Researcher: An isoleucine sits on a helix between two aspartates, a greasy spot flanked by charge. It belongs to our target, a carrier domain-containing protein from a Verrucomicrobiota bacterium.

Target: MNDPENIVAAIYRAVDWINGELPRDRQLIKTTETRLLGSQSVLDSMHLVSLIVTIEREVEDAFGVALTLADERALSMKESPFRSIQSLADYIGILIIDARNG

Starting nanobody: QVQLQESGGGLVQAGGSLRLSCAVSGSNIYVSNMGWYRQAPGKQREFVASISYLGSTNYRDSVKGRFTISRDNAKNTVYLQMNSLKPEDTAVYYCNAKVYRKGDPGPEYDYWGQGTQVTVSS

Modeller: That is the target's Ile94, between Asp90 and Asp98. Numbering is sequential along each chain, with no antibody scheme. All structures and binding effects here are computed, not measured. Swaps are always in the nanobody, and each step is compared with the parent, the best design so far.

Researcher: Take Tyr30Gly + Leu54Ser + Ser56Gly + Gly106Asn. In CDR1, Tyr30 lies against the target's Ile94 and Leu95 and hydrogen-bonds to Asp98. In CDR2, Leu54 covers its Pro4, Ile7, Ala89 and Asp90. The other two make only glancing contact.

Modeller: Predicted affinity decreases sharply, and no reliable pose emerges. Shrinking two large side chains probably strips away too much buried surface.

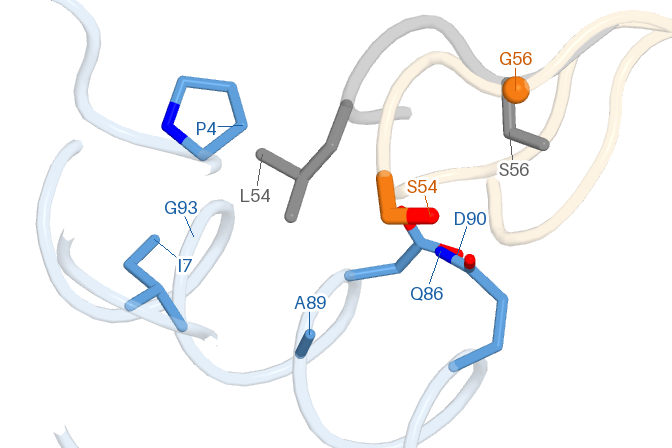
Leu54Ser and Ser56Gly overlaid near target Pro4, Ile7 and Gln86, with old side chains gray, new ones orange and target residues blue. The close-ups each come from a single predicted structure, whose polar contacts are dashed; the text goes by what most predictions agree on, which may be fewer bonds.

Researcher: What about Tyr53Phe + Pro105Leu + Gly106Ser? Tyr53 rests on the target's Asp90, Gly93 and Ile94. In CDR3, Pro105 meets its Asp71, and Gly106 grazes Met77 and Pro81.

Modeller: This is expected to be a much stronger binder, and becomes the parent. The pose shifts: Phe53 also reaches the target's Ile97, Leu105 moves onto Leu95 and Asp98, and Ser106 touches only lightly. The nanobody's Ser56 gains Gln86, its Tyr100 trades Pro81 for Ile94, and its Tyr30 leaves Leu95. Better hydrophobic coverage of the helix plausibly outweighs a lost salt bridge from its Lys102 to Asp98.

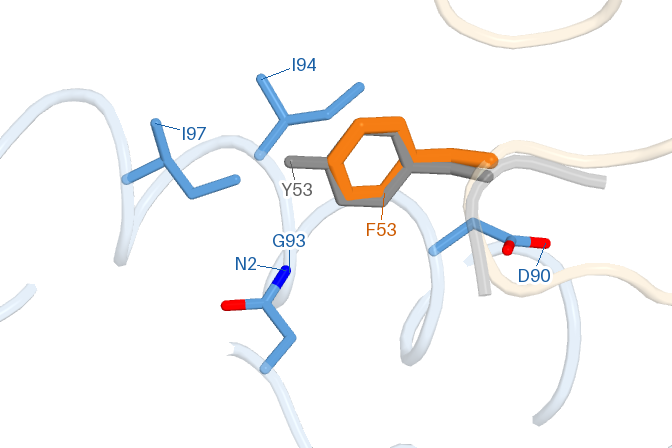
Tyr53Phe beside target Gly93, Ile94 and Ile97.

Researcher: And Tyr30Met + Leu105Tyr? Both old residues touch the target's Asp98, with Tyr30 also on Ile94 and Leu105 on Leu95.

Modeller: Predicted affinity decreases steeply, leaving no dependable pose. Methionine cannot replace the hydroxyl's hydrogen bond, and tyrosine may be too bulky at 105.

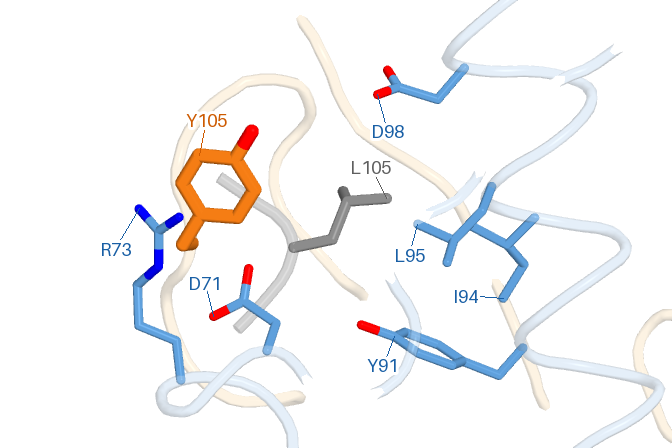
Leu105Tyr near target Tyr91, Leu95 and Asp98.

Researcher: Consider Tyr30Asp + Ser56Lys + Ser106Asn. Besides Tyr30's contacts, Ser56 meets the target's Gln86, and Ser106 skims Arg73 and its neighbours.

Modeller: A far weaker binder is expected, with its placement uncertain. Aspartate at 30 would face the target's Asp98, so repulsion may contribute.

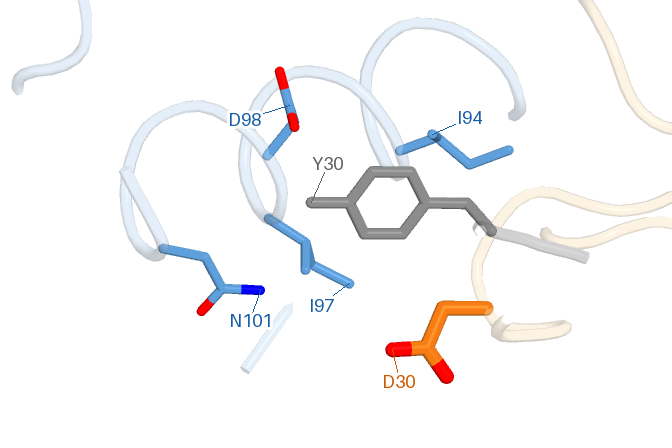
Tyr30Asp overlaid near target Ile94 and Asp98.

Researcher: How about Tyr100Pro + Gly103Thr? Tyr100 leans on the target's Tyr91 and Ile94, while Gly103 brushes Asp98.

Modeller: No convincing complex forms, and predicted affinity decreases greatly. An aromatic ring goes, and both swaps restrict the backbone, which could distort CDR3.

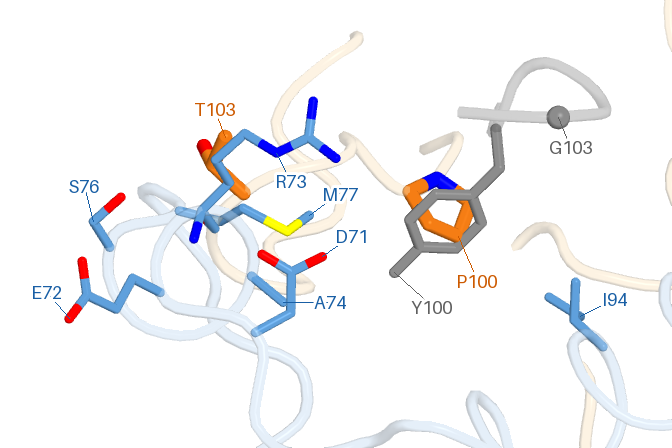
Tyr100Pro and Gly103Thr overlaid near target Arg73, Met77 and Ile94.

Researcher: Phe53Leu + Tyr100Asn? Phe53 spans the target's helix from Asp90 to Ile97, and Tyr100 shares Ile94 with it.

Modeller: Expect a much weaker binder, without a settled pose. Two rings leave Ile94 together, and smaller side chains probably cover it poorly.

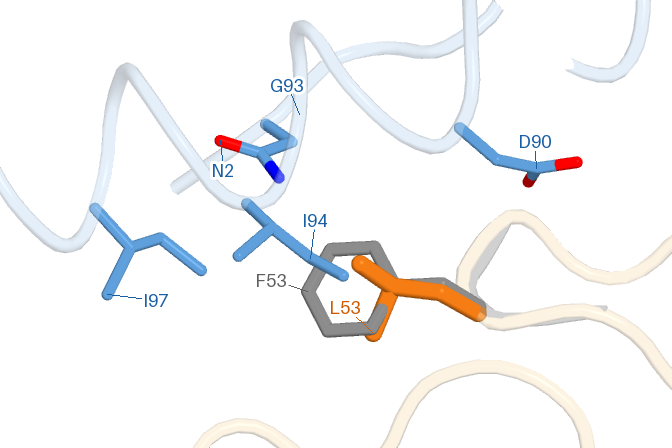
Phe53Leu overlaid near target Gly93, Ile94 and Ile97.

Researcher: Now Asn33Asp + Asp104Ser + Leu105Pro + Ser106Tyr. Asp104 forms a salt bridge with the target's Arg73, and Leu105 sits on Leu95 and Asp98. Asn33 and Ser106 contribute little contact.

Modeller: Predicted affinity decreases substantially, and the nanobody docks differently. Asp33 hydrogen-bonds to the target's Ser45, Pro105 meets its Ser50, Ser104 grazes its Val53, and Tyr106 finds no steady partner. Losing both the bridge and the leucine may unseat CDR3.

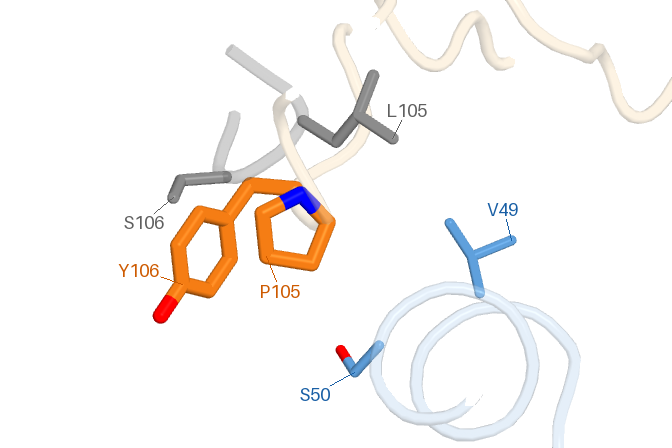
Leu105Pro and Ser106Tyr near target Val49 and Ser50, with the old binder overlaid.

Researcher: What of Tyr30Leu + Ser32Glu + Ser52Thr? Tyr30 bonds to the target's Asp98, Ser52 bonds to Asp90, and Ser32 just reaches Ile94.

Modeller: It is expected to be a far weaker binder, and its pose is unresolved. Leucine cannot make Tyr30's bond, and glutamate brings negative charge toward an already acidic helix, so either could be responsible.

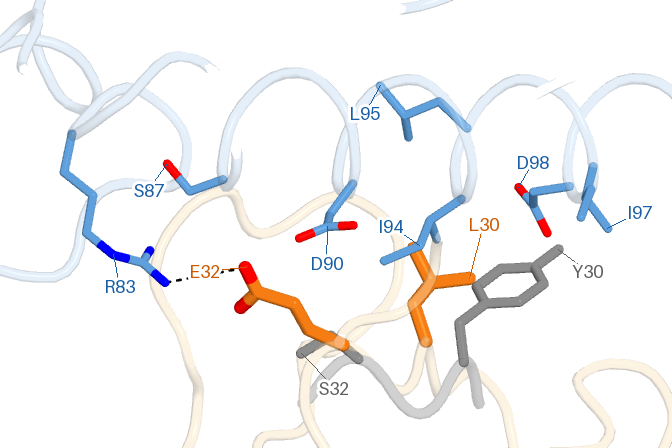
Tyr30Leu and Ser32Glu near target Asp90, Ile94 and Asp98.

Researcher: Then Tyr30Phe + Ser32Tyr + Asp104Glu? Tyr30 and Ser32 adjoin the target's Ile94, and Asp104 pairs with Arg73.

Modeller: There is a large decrease in predicted affinity and no trustworthy pose. Keeping the ring at 30 and the charge at 104 is not enough here. The missing hydroxyl, crowding at 32 or glutamate's extra length might explain it.

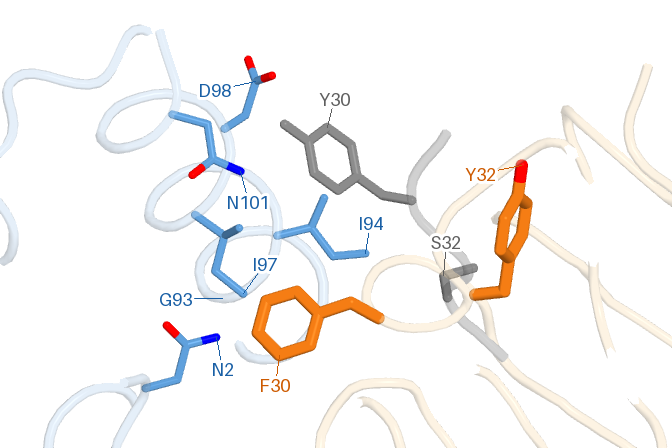
Tyr30Phe and Ser32Tyr overlaid near target Ile94, Ile97 and Asp98.

Researcher: And Tyr30Gln + Tyr100Phe + Leu105Phe? The old residues cover the target's Tyr91, Ile94, Leu95 and Asp98 between them.

Modeller: Again a much weaker binder is expected, with no clear placement. Glutamine can hydrogen-bond but lacks a ring, and phenylalanine may crowd position 105. The swap at 100 cannot be judged separately.

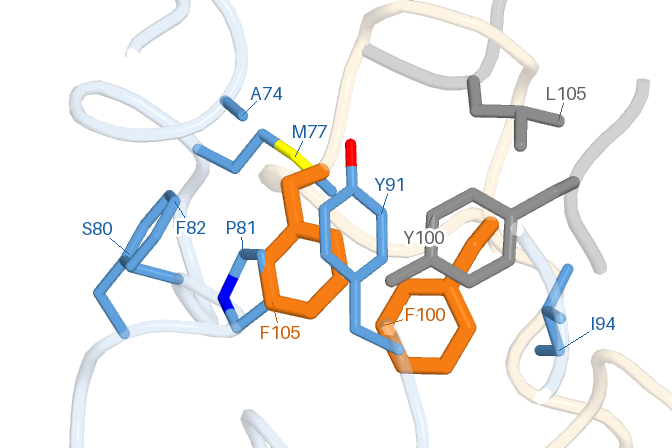
Leu105Phe and Tyr100Phe overlaid near target Met77, Tyr91 and Ile94.

Researcher: Take Tyr30Met + Tyr100Gln + Asp104Leu + Ser106Leu. Both tyrosines touch the target's Ile94, while Asp104 holds Arg73 and Ser106 skims it.

Modeller: Predicted affinity decreases heavily, and the pose becomes unreliable. Two rings, a hydrogen bond and a salt bridge are probably too much to give up together.

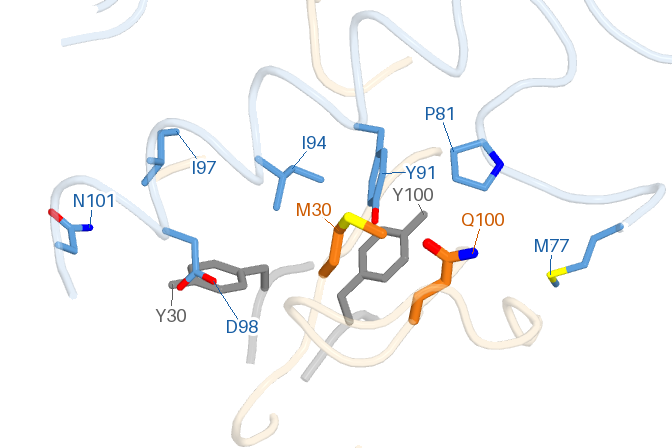
Tyr30Met and Tyr100Gln near target Tyr91, Ile94 and Asp98.

Researcher: How does Tyr30Asn + Phe53Tyr + Leu105Glu + Ser106Ala fare? Tyr30 and Leu105 flank the target's Asp98, Phe53 reaches Ile97, and Ser106 makes slight contact.

Modeller: It should be a far weaker binder, with no firm pose predicted. The starting design accommodates tyrosine at 53, so likelier causes are the lost ring at 30 and a glutamate near Asp98.

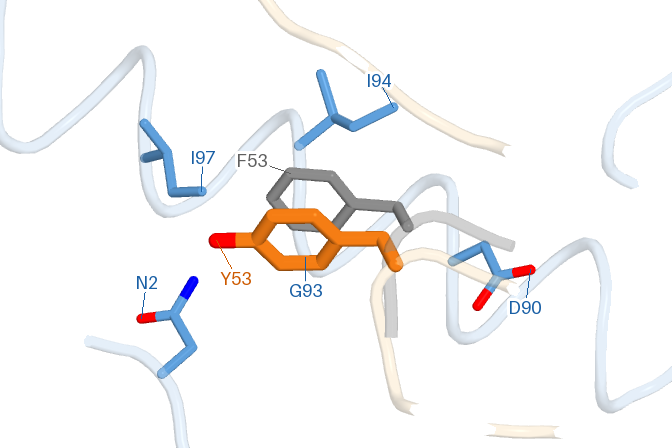
Phe53Tyr beside target Gly93, Ile94 and Ile97.

Researcher: What about Asn28Asp + Ser32Asn + Met34Leu + Tyr100Phe? Asn28 and Met34 have no steady target contact. Ser32 grazes the target's Ile94, and Tyr100 rests on Tyr91 and Ile94.

Modeller: Predicted affinity increases, making this the parent. Asn32 now presses against Ile94, Phe100 keeps both partners, and Asp28 and Leu34 stay out of contact. Snugger packing around Ile94 may be the reason, though no swap is isolated. Position 100 evidently can do without its hydroxyl.

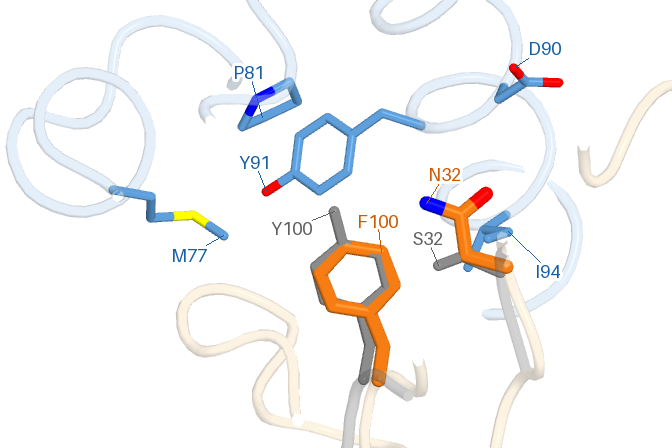
Tyr100Phe and Ser32Asn near target Tyr91 and Ile94.

Researcher: Next is Ile29Phe + Asn32Ser + Phe100Tyr + Leu105Pro. Ile29 has no steady contact, while Asn32 and Phe100 meet the target's Ile94. Leu105 covers Leu95 and Asp98, and its backbone hydrogen-bonds to Tyr91.

Modeller: A much weaker binder is expected. Ser32 only brushes Ile94, Tyr100 exchanges it for the target's Pro81, and Phe29 remains unengaged. Pro105 lies on Tyr91, without the bond or leucine's other contacts. These reversions seem to loosen the hold on the helix.

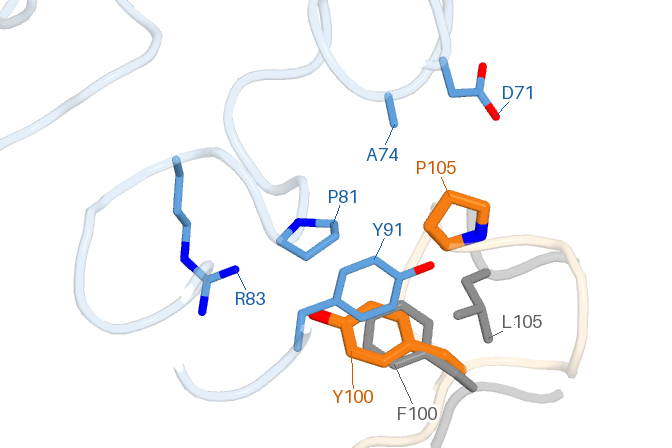
Leu105Pro and Phe100Tyr near target Pro81 and Tyr91, with the old binder overlaid.

Researcher: And Asn32Gly + Leu54Tyr + Gly103Gln? Asn32 touches the target's Ile94, and Gly103 skims Asp98. Leu54 fits against Pro4, Ile7 and Ala89, with a backbone bond to Asp90.

Modeller: Predicted affinity decreases sharply, with no credible pose. Glycine gives up the packing at 32, and tyrosine may overfill the leucine's niche.

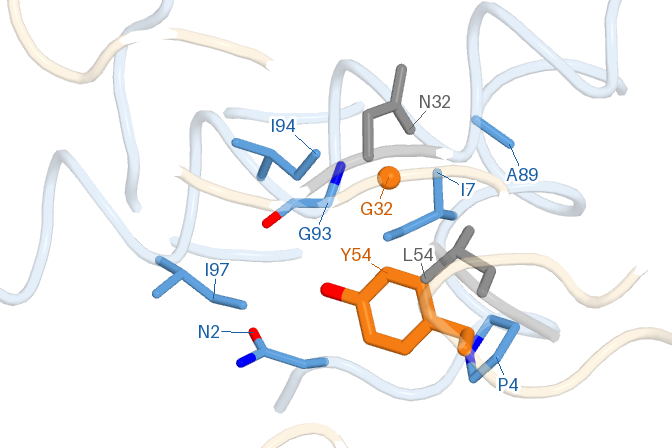
Leu54Tyr and Asn32Gly near target Pro4, Ile7 and Ile94.

Researcher: Consider Ser106Gln + Pro107Ala. In this parent, Ser106 lies against the target's Arg73 and Pro107 grazes Met77.

Modeller: This is expected to be a stronger binder, and it takes over as parent. Gln106 touches both Arg73 and Ala74, while Ala107 still just brushes Met77. The nanobody's Glu108 also no longer sits close to the target's Glu79. Longer reach and less repulsion could both help.

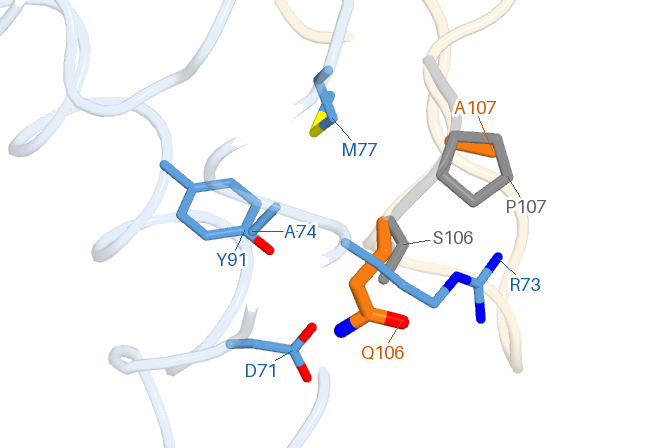
Ser106Gln and Pro107Ala near target Arg73, Ala74 and Met77.

Researcher: What of Ser52Val + Asp104Pro + Leu105Met? Ser52 bonds to the target's Asp90, Asp104 pairs with Arg73, and Leu105 engages Tyr91, Leu95 and Asp98.

Modeller: The decrease in predicted affinity is large, and no pose is dependable. Valine and proline remove two polar anchors, which probably obscures any effect of methionine.

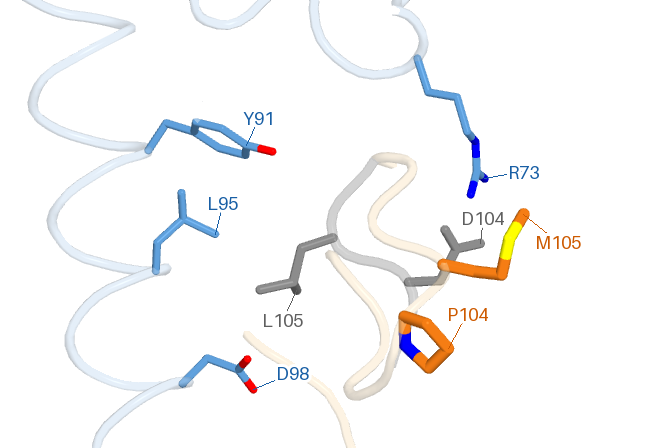
Leu105Met and Asp104Pro overlaid near target Arg73, Leu95 and Asp98.

Researcher: Which design comes out best overall?

Modeller: The parent carrying Asn28Asp + Ser32Asn + Met34Leu + Tyr53Phe + Tyr100Phe + Pro105Leu + Gly106Gln + Pro107Ala. Its interface is confidently modelled, and it is expected to be a much stronger binder than the start.

Its sequence: QVQLQESGGGLVQAGGSLRLSCAVSGSDIYVNNLGWYRQAPGKQREFVASISFLGSTNYRDSVKGRFTISRDNAKNTVYLQMNSLKPEDTAVYYCNAKVFRKGDLQAEYDYWGQGTQVTVSS

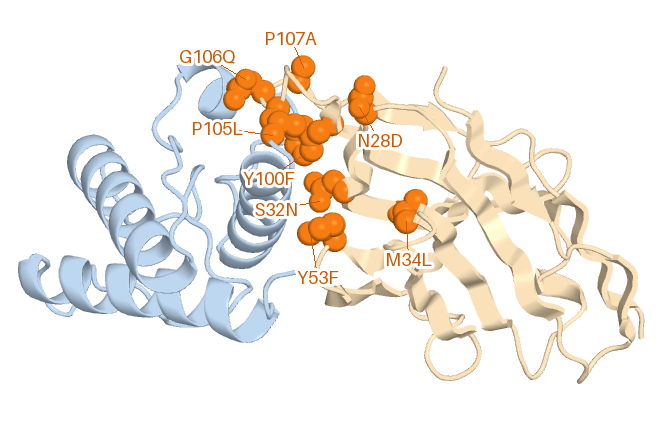
The whole final complex, with the target pale blue, the binder pale orange and side chains that differ from the start as orange spheres.

Researcher: So what does this target want?

Modeller: The predictions favor close packing around its Ile94, supplied by the nanobody's Tyr30, Asn32, Phe53 and Phe100. They favor leucine at 54 against the target's Pro4 and Ile7, and at 105 against Leu95. Polar partners surround that core: Tyr30 for the target's Asp98, Ser52 for Asp90, Asp104 for Arg73, and Gln106 reaching Arg73 and Ala74.

They disfavor replacing Tyr30, losing the rings at 53 and 100, putting aromatics at 54 or 105, and bringing acidic side chains toward the helix's aspartates. Every step combines swaps, so these preferences are inferred from patterns and none is established for a single position.